# Side-chain replacements in a minibinder against an InsH transposase domain protein

The target was the transposase InsH N-terminal domain-containing protein from the PVC group.

Target sequence: MMTKFDASKPIQGNLFKVMLRDIVSPEHGLVRLGNALDWGRFEEALAPVYCADNGRPSIPVRTMVGLALLKDMFGLSDQEVLDNWCKDPYWQYFCGGVFFEHEPPTDQSAMSRWRKRAGESGAMDMIKETLASIGAQTFVRAHSRTGKEMP

Starting minibinder: SSSKIAFERLRRLIKNADMSDEDKEKLLDLIDQIEEAKEEGDKEKAIELRKEAAKVIAEASNNPDFEFKKFILMLKLAMSLGDFISDEFEN

All structures and outcomes below were computed, and none has been tested experimentally.

## Round 1: P64Q+K69E+L75T

The starting design served as the first reference. In its fourth helix, Pro64 made a backbone hydrogen bond to target Arg32, Lys69 lay against target Thr138, and Leu75 rested on target Met73. The variant ranked worse. It could not be placed reliably on the target. Polar threonine may have suited the methionine poorly, but the charge reversal or the removal of proline could also have been responsible.

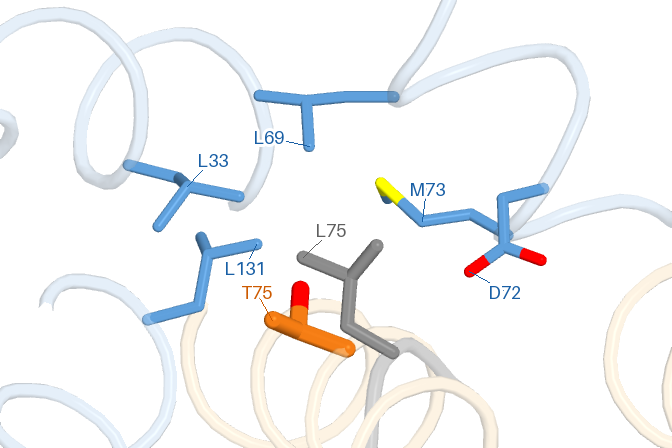
L75T near target Leu69, Met73 and Leu131, with the old side chain gray, the new one orange and target residues blue. Each close-up shows one of several predicted models, with close polar atoms joined by dashes; only those that persist from model to model count as bonds in the text.

## Round 2: F68S+A78E+F89N

Binder Phe68 contacted target Arg32, Leu33 and Thr138, and Ala78 sat against target Asp72. Phe89, in the binder's tail, touched target Lys71 and Gly75 and formed a backbone hydrogen bond to the lysine. The result was a predicted loss. The binding mode became uncertain, plausibly because aromatic surface was removed while a negative charge was introduced beside Asp72.

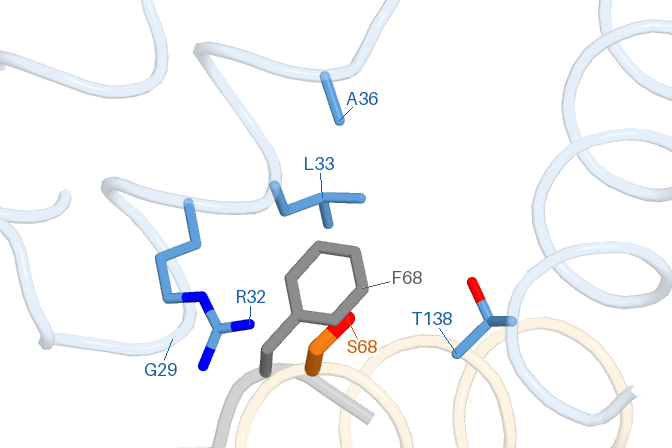
F68S, overlaid on the reference pose, near target Arg32, Leu33 and Thr138.

## Round 3: F71L

Binder Phe71 occupied a patch formed by target His28, Gly29, Leu30, Met73 and Phe74. Leucine underperformed in silico. No dependable pose emerged, suggesting that hydrophobicity alone was insufficient and that the patch needed the size or flat face of the ring.

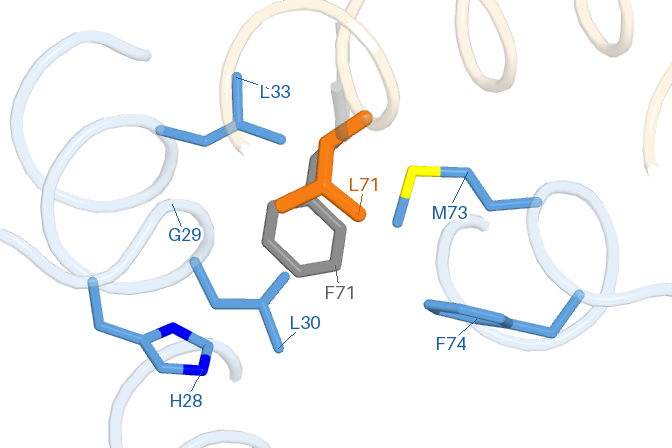
F71L among target His28, Gly29, Leu30, Met73 and Phe74.

## Round 4: K69L+F71W+K76A

Binder Phe71 was replaced together with Lys69 and Lys76, which touched target Thr138 and Gly135, respectively. The modelled interaction got weaker. The complex was too uncertain to assign contacts, so the effect of the larger ring could not be separated from the removal of the lysines.

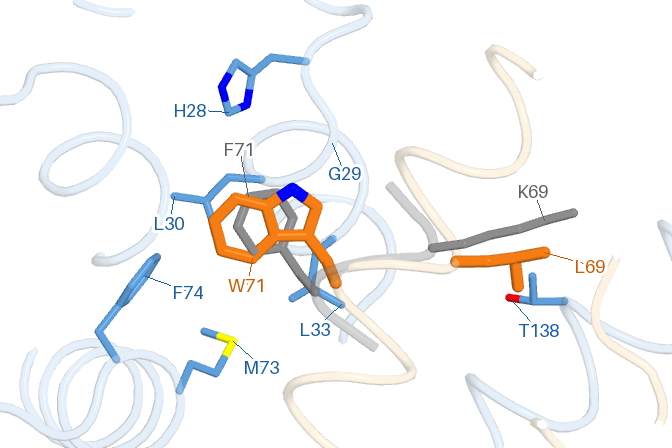
F71W and K69L near target Leu30, Met73, Phe74 and Thr138.

## Round 5: R50K

Arg50, in the binder's third helix, donated a hydrogen bond to the backbone of target Asp72. Its replacement was expected to reduce affinity. The variant had no well-defined placement despite retaining the charge, so the reach and hydrogen-bonding geometry of the guanidinium group probably mattered.

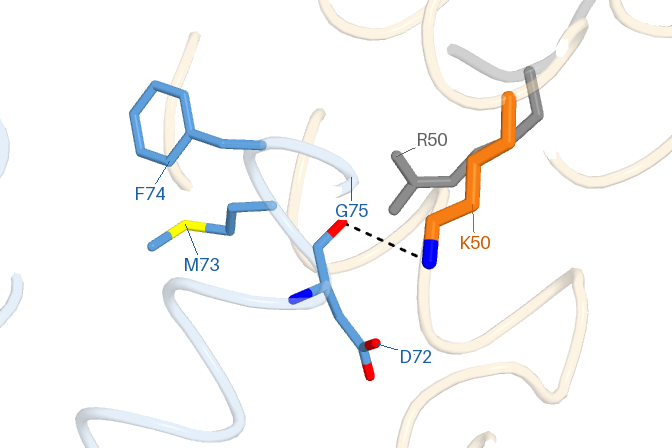
R50K near target Asp72, Met73, Phe74 and Gly75.

## Round 6: A54G+E67Q+F84M

Binder Ala54 and Glu67 only grazed target Met73 and Gly29, respectively, whereas Phe84 lay against target Leu69, Asp72, Ile127, Lys128 and Leu131. This combination ranked below the reference. Its pose was unresolved. Methionine may have covered the largely hydrophobic surface less well, and glycine may have loosened the third helix.

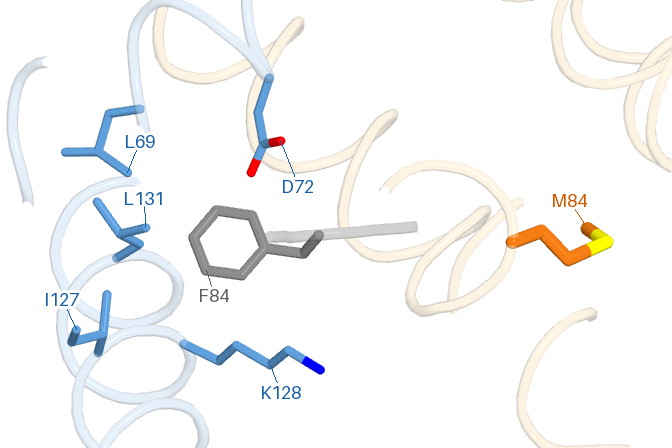
F84M, overlaid on the reference pose, near target Leu69, Asp72, Ile127, Lys128 and Leu131.

## Round 7: F68M+L73I+E88K

Binder Phe68 rested on target Arg32, Leu33 and Thr138, while Leu73 and Glu88 had no persistent partner on the target. The replacements gave a predicted gain, and the variant became the reference.

Met68 retained Arg32 and Leu33 and reached target Ile134 in place of Thr138. Binder Ile73 and Lys88 stayed off the interface, and Ile72 lost its contact with target Phe139. A flexible hydrophobic chain may have fitted between the target helices better than a ring, although no replacement was tested alone.

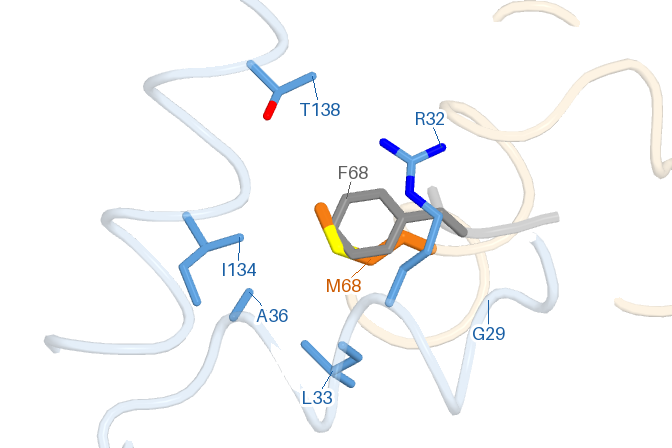
F68M near target Arg32, Leu33, Ile134 and Thr138.

## Round 8: F66P

Phe66, early in the binder's fourth helix, made no consistent target contact. Proline caused a large predicted loss. No credible pose remained. Because proline lacks a backbone amide hydrogen, it may have distorted the helix that carried much of the interface.

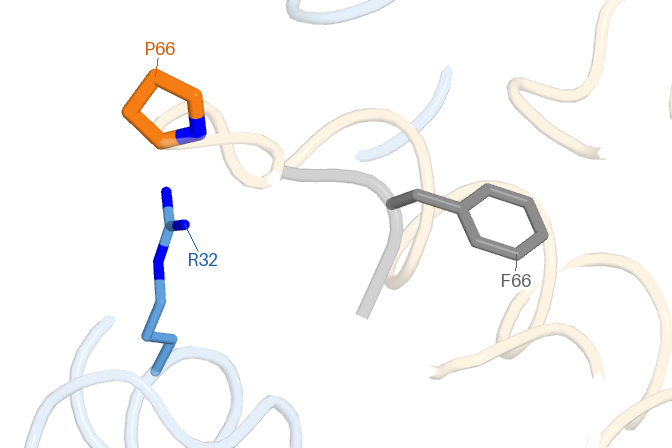
F66P, overlaid on the reference pose, with target Arg32.

## Round 9: K43R+I47V+F71W

Binder Lys43 and Ile47, in the third helix, had no regular target contacts, and Phe71 sat against target His28, Gly29, Leu30, Met73 and Phe74. The variant ranked far worse.

Trp71 kept the same partners, and Arg43 and Val47 remained off the interface. Binder Lys51 gained target Gly75, Lys76 hydrogen-bonded to the backbone of target Ala132, and Phe84 gained target Asp72. However, Phe84 lost target Ile127 and Lys128, and Lys69 lost target Thr138. The bulkier ring may have disturbed the packing, but its effect was not isolated.

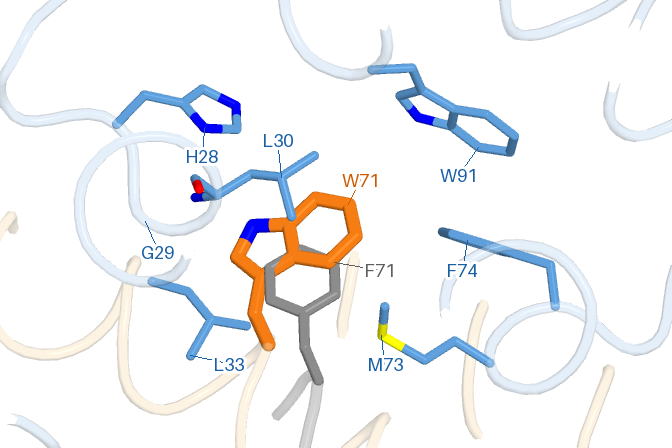
F71W among target His28, Gly29, Leu30, Met73 and Phe74.

## Round 10: K43R

Binder Lys43, which did not steadily touch the target, was replaced alone. The modelled interaction became much weaker. The pose was indeterminate, and the contacts offered no explanation. K43R could therefore have contributed to the result of round 9.

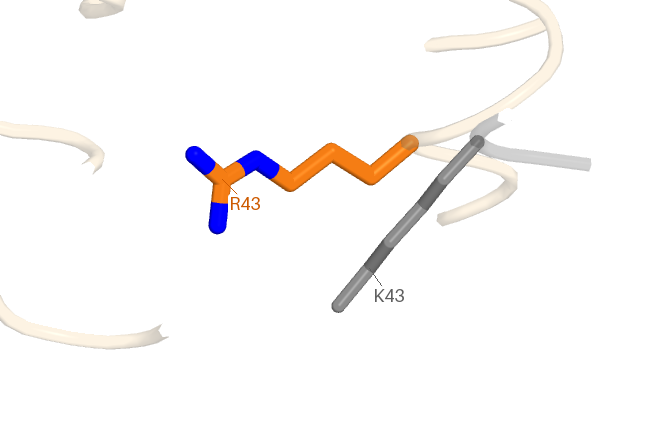
K43R, with no target residue close enough to be drawn.

## Round 11: I47V+N62G+K76A

Binder Ile47 and the loop residue Asn62 lacked stable target contacts, and Lys76 only brushed target Ala132. This set far outperformed the reference in silico and was carried forward.

None of the new residues held a contact, but binder Ile72 now reached target Ile134. Trimming Lys76 may have let the fourth helix settle closer, or glycine may have eased the preceding turn. Individual credit could not be assigned, and both I47V and K76A had appeared in combinations that ranked worse.

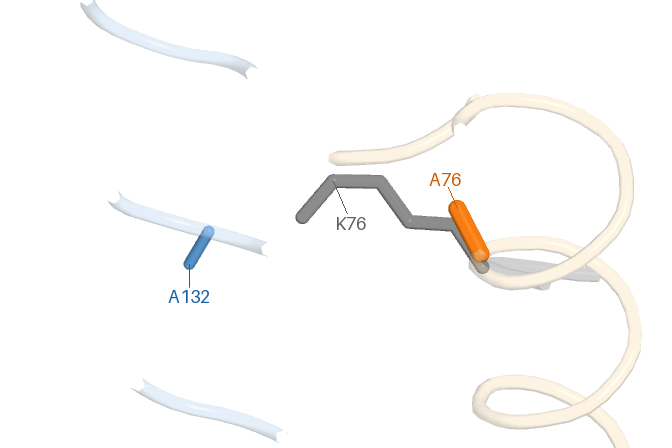
K76A beside target Ala132.

## Round 12: F71W

In the new reference, binder Phe71 contacted target Gly29, Leu30, Met73 and Phe74. Tryptophan alone was expected to reduce affinity sharply.

Trp71 kept these partners and added target His28, but the binder moved. Its Phe89 gained target Gly75 and Leu76, while its Phe84 lost target Leu69, Ile127 and Lys128. Together with round 3, this suggested a closely fitted site where a larger ring disrupted packing elsewhere.

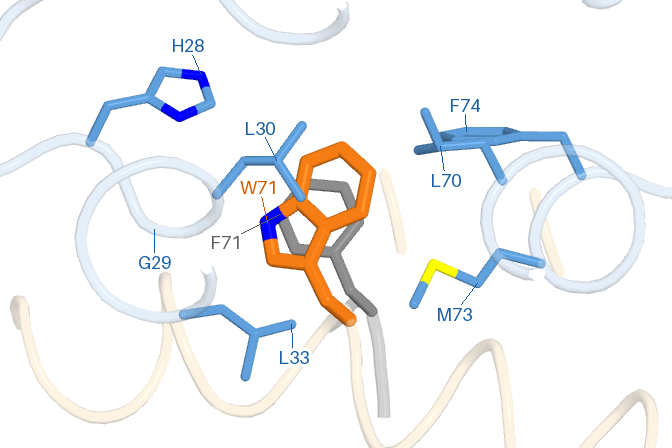
F71W near target His28, Gly29, Leu30, Met73 and Phe74.

## Round 13: K69S+F71V+M74F

Binder Lys69 touched target Thr138, and Phe71 and Met74 shared target Met73 and Phe74, with Phe71 also covering Gly29 and Leu30. A large predicted loss followed. The variant found no reliable position. Valine probably underfilled the patch, and a ring one helical turn away evidently did not compensate, though K69S may also have contributed.

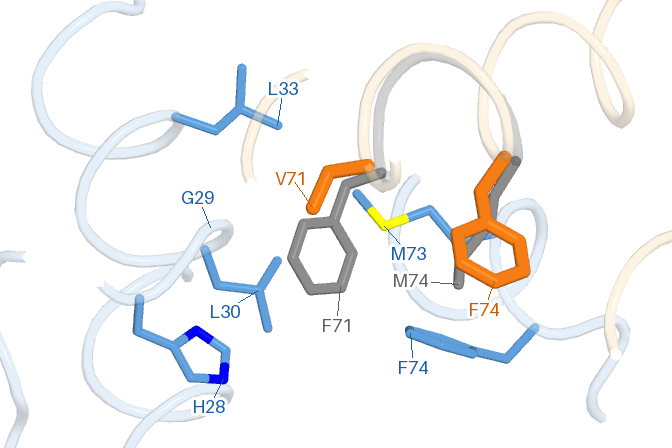
F71V and M74F near target Gly29, Leu30, Met73 and Phe74.

## Round 14: E67A+K69R+F71M

Binder Glu67 skimmed target Glu27 and Gly29, Lys69 met target Thr138, and Phe71 covered target Gly29, Leu30, Met73 and Phe74. The design ranked far below the reference.

Ala67 kept the marginal contacts, Arg69 switched to target Phe139, and Met71 no longer reached Phe74. In the altered pose, binder Arg9 gained target Ala132, but Ile72 lost target Ile134 and Phe84 lost target Leu69 and Ile127. Loss of the aromatic pairing with Phe74 was a plausible cause, although it was not tested separately here.

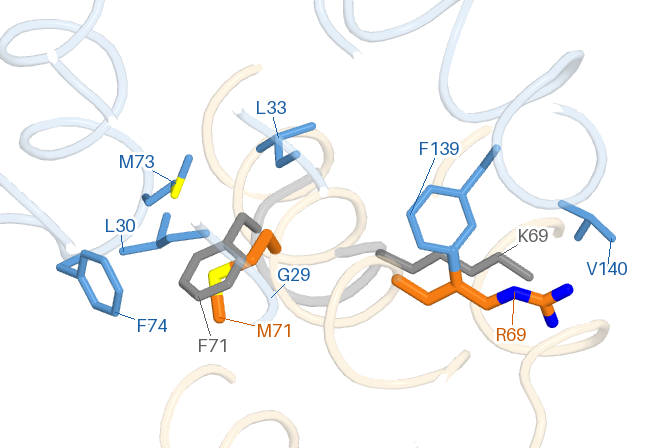
F71M and K69R near target Leu30, Met73, Phe74 and Phe139.

## Round 15: A78R

Binder Ala78 lay against target Asp72. Arginine strengthened the modelled interaction, and this variant became the reference.

Arg78 stayed against Asp72 without a detected salt bridge, and the pose changed. Binder Arg9 formed a salt bridge with target Glu129, Ile72 gained target Leu33, and Leu75 exchanged target Met73 for Lys128. Binder Phe84 lost target Leu69 and Ile127, so those contacts were apparently dispensable in this pose. The benefit may have come from positive charge near the aspartate, from the repositioning, or from both.

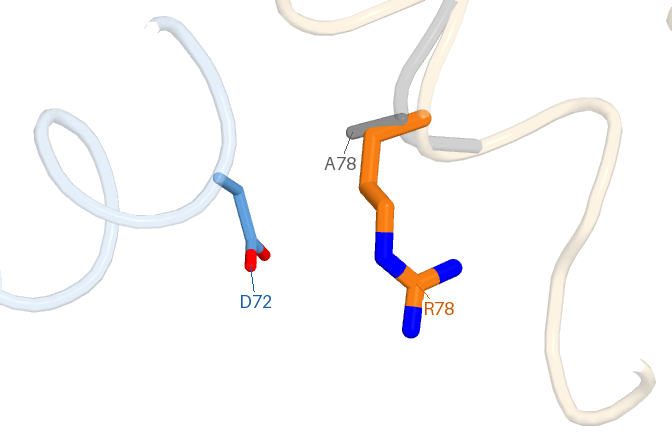
A78R beside target Asp72.

## Round 16: L13F

Leu13, in the binder's first helix, rested on target Gly135 and Ala136. Phenylalanine underperformed by a wide margin in silico.

Phe13 contacted target Phe139 instead, and the binder was displaced. Its Leu75 gained target Met73, Ile127 and Thr130, but its Ile72 lost target Leu33 and Gly135, and the salt bridge from binder Arg9 to target Glu129 broke. The ring was probably too bulky for the close approach that glycine and alanine allowed.

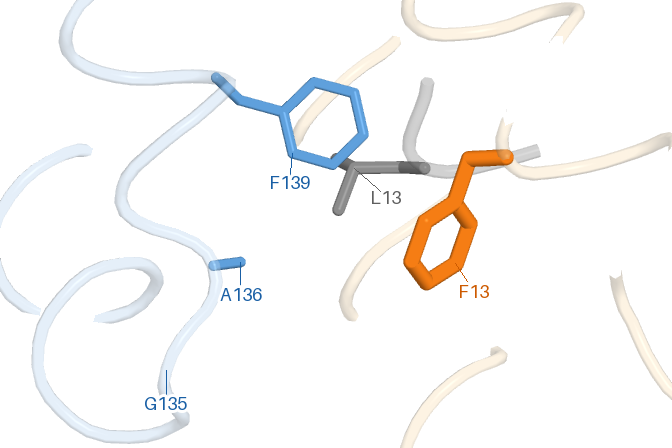
L13F near target Gly135, Ala136 and Phe139.

## Final design and target preferences

The best design came from round 15 and carried I47V+N62G+F68M+L73I+K76A+A78R+E88K. It ranked far better than the start, and its interface was predicted with confidence.

Final sequence: SSSKIAFERLRRLIKNADMSDEDKEKLLDLIDQIEEAKEEGDKEKAVELRKEAAKVIAEASGNPDFEMKKFIIMLALRMSLGDFISDKFEN

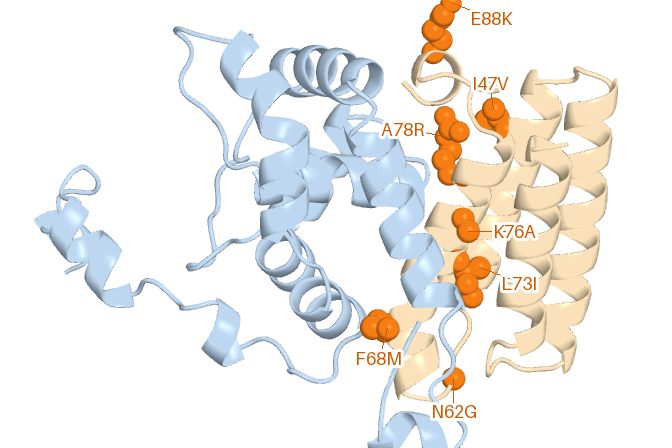
The final complex, with the target pale blue, the binder pale orange and side chains that differ from the start as orange spheres.

The predictions favored a hydrophobic face on the binder's fourth helix. Phe71, supported by Met74, covered target Met73 and Phe74 and also reached Gly29 and Leu30. Every variant that replaced it ranked worse. Binder Met68 and Ile72 shared target Leu33, with Ile72 extending to Leu131 and Ile134, while binder Leu75 met target Leu69, Lys128 and Leu131, and Met79 lay over target Lys128, Glu129 and Ala132. Against target Gly135 and Ala136, leucine was preferred to phenylalanine at binder position 13.

Around this core, the predictions favored arginine at binder positions 50 and 78, facing the backbone and flank of target Asp72. Salt bridges joined binder Arg9 to target Glu129 and binder Asp87 to target Arg115, and binder Pro64 and Lys69 hydrogen-bonded to target Arg32 and Gln137, respectively, though none of these was probed by a single replacement. The changes to avoid were smaller or larger side chains at binder position 71, an aromatic ring at 13, lysine at 50, proline at 66 and, for unexplained reasons, arginine at 43.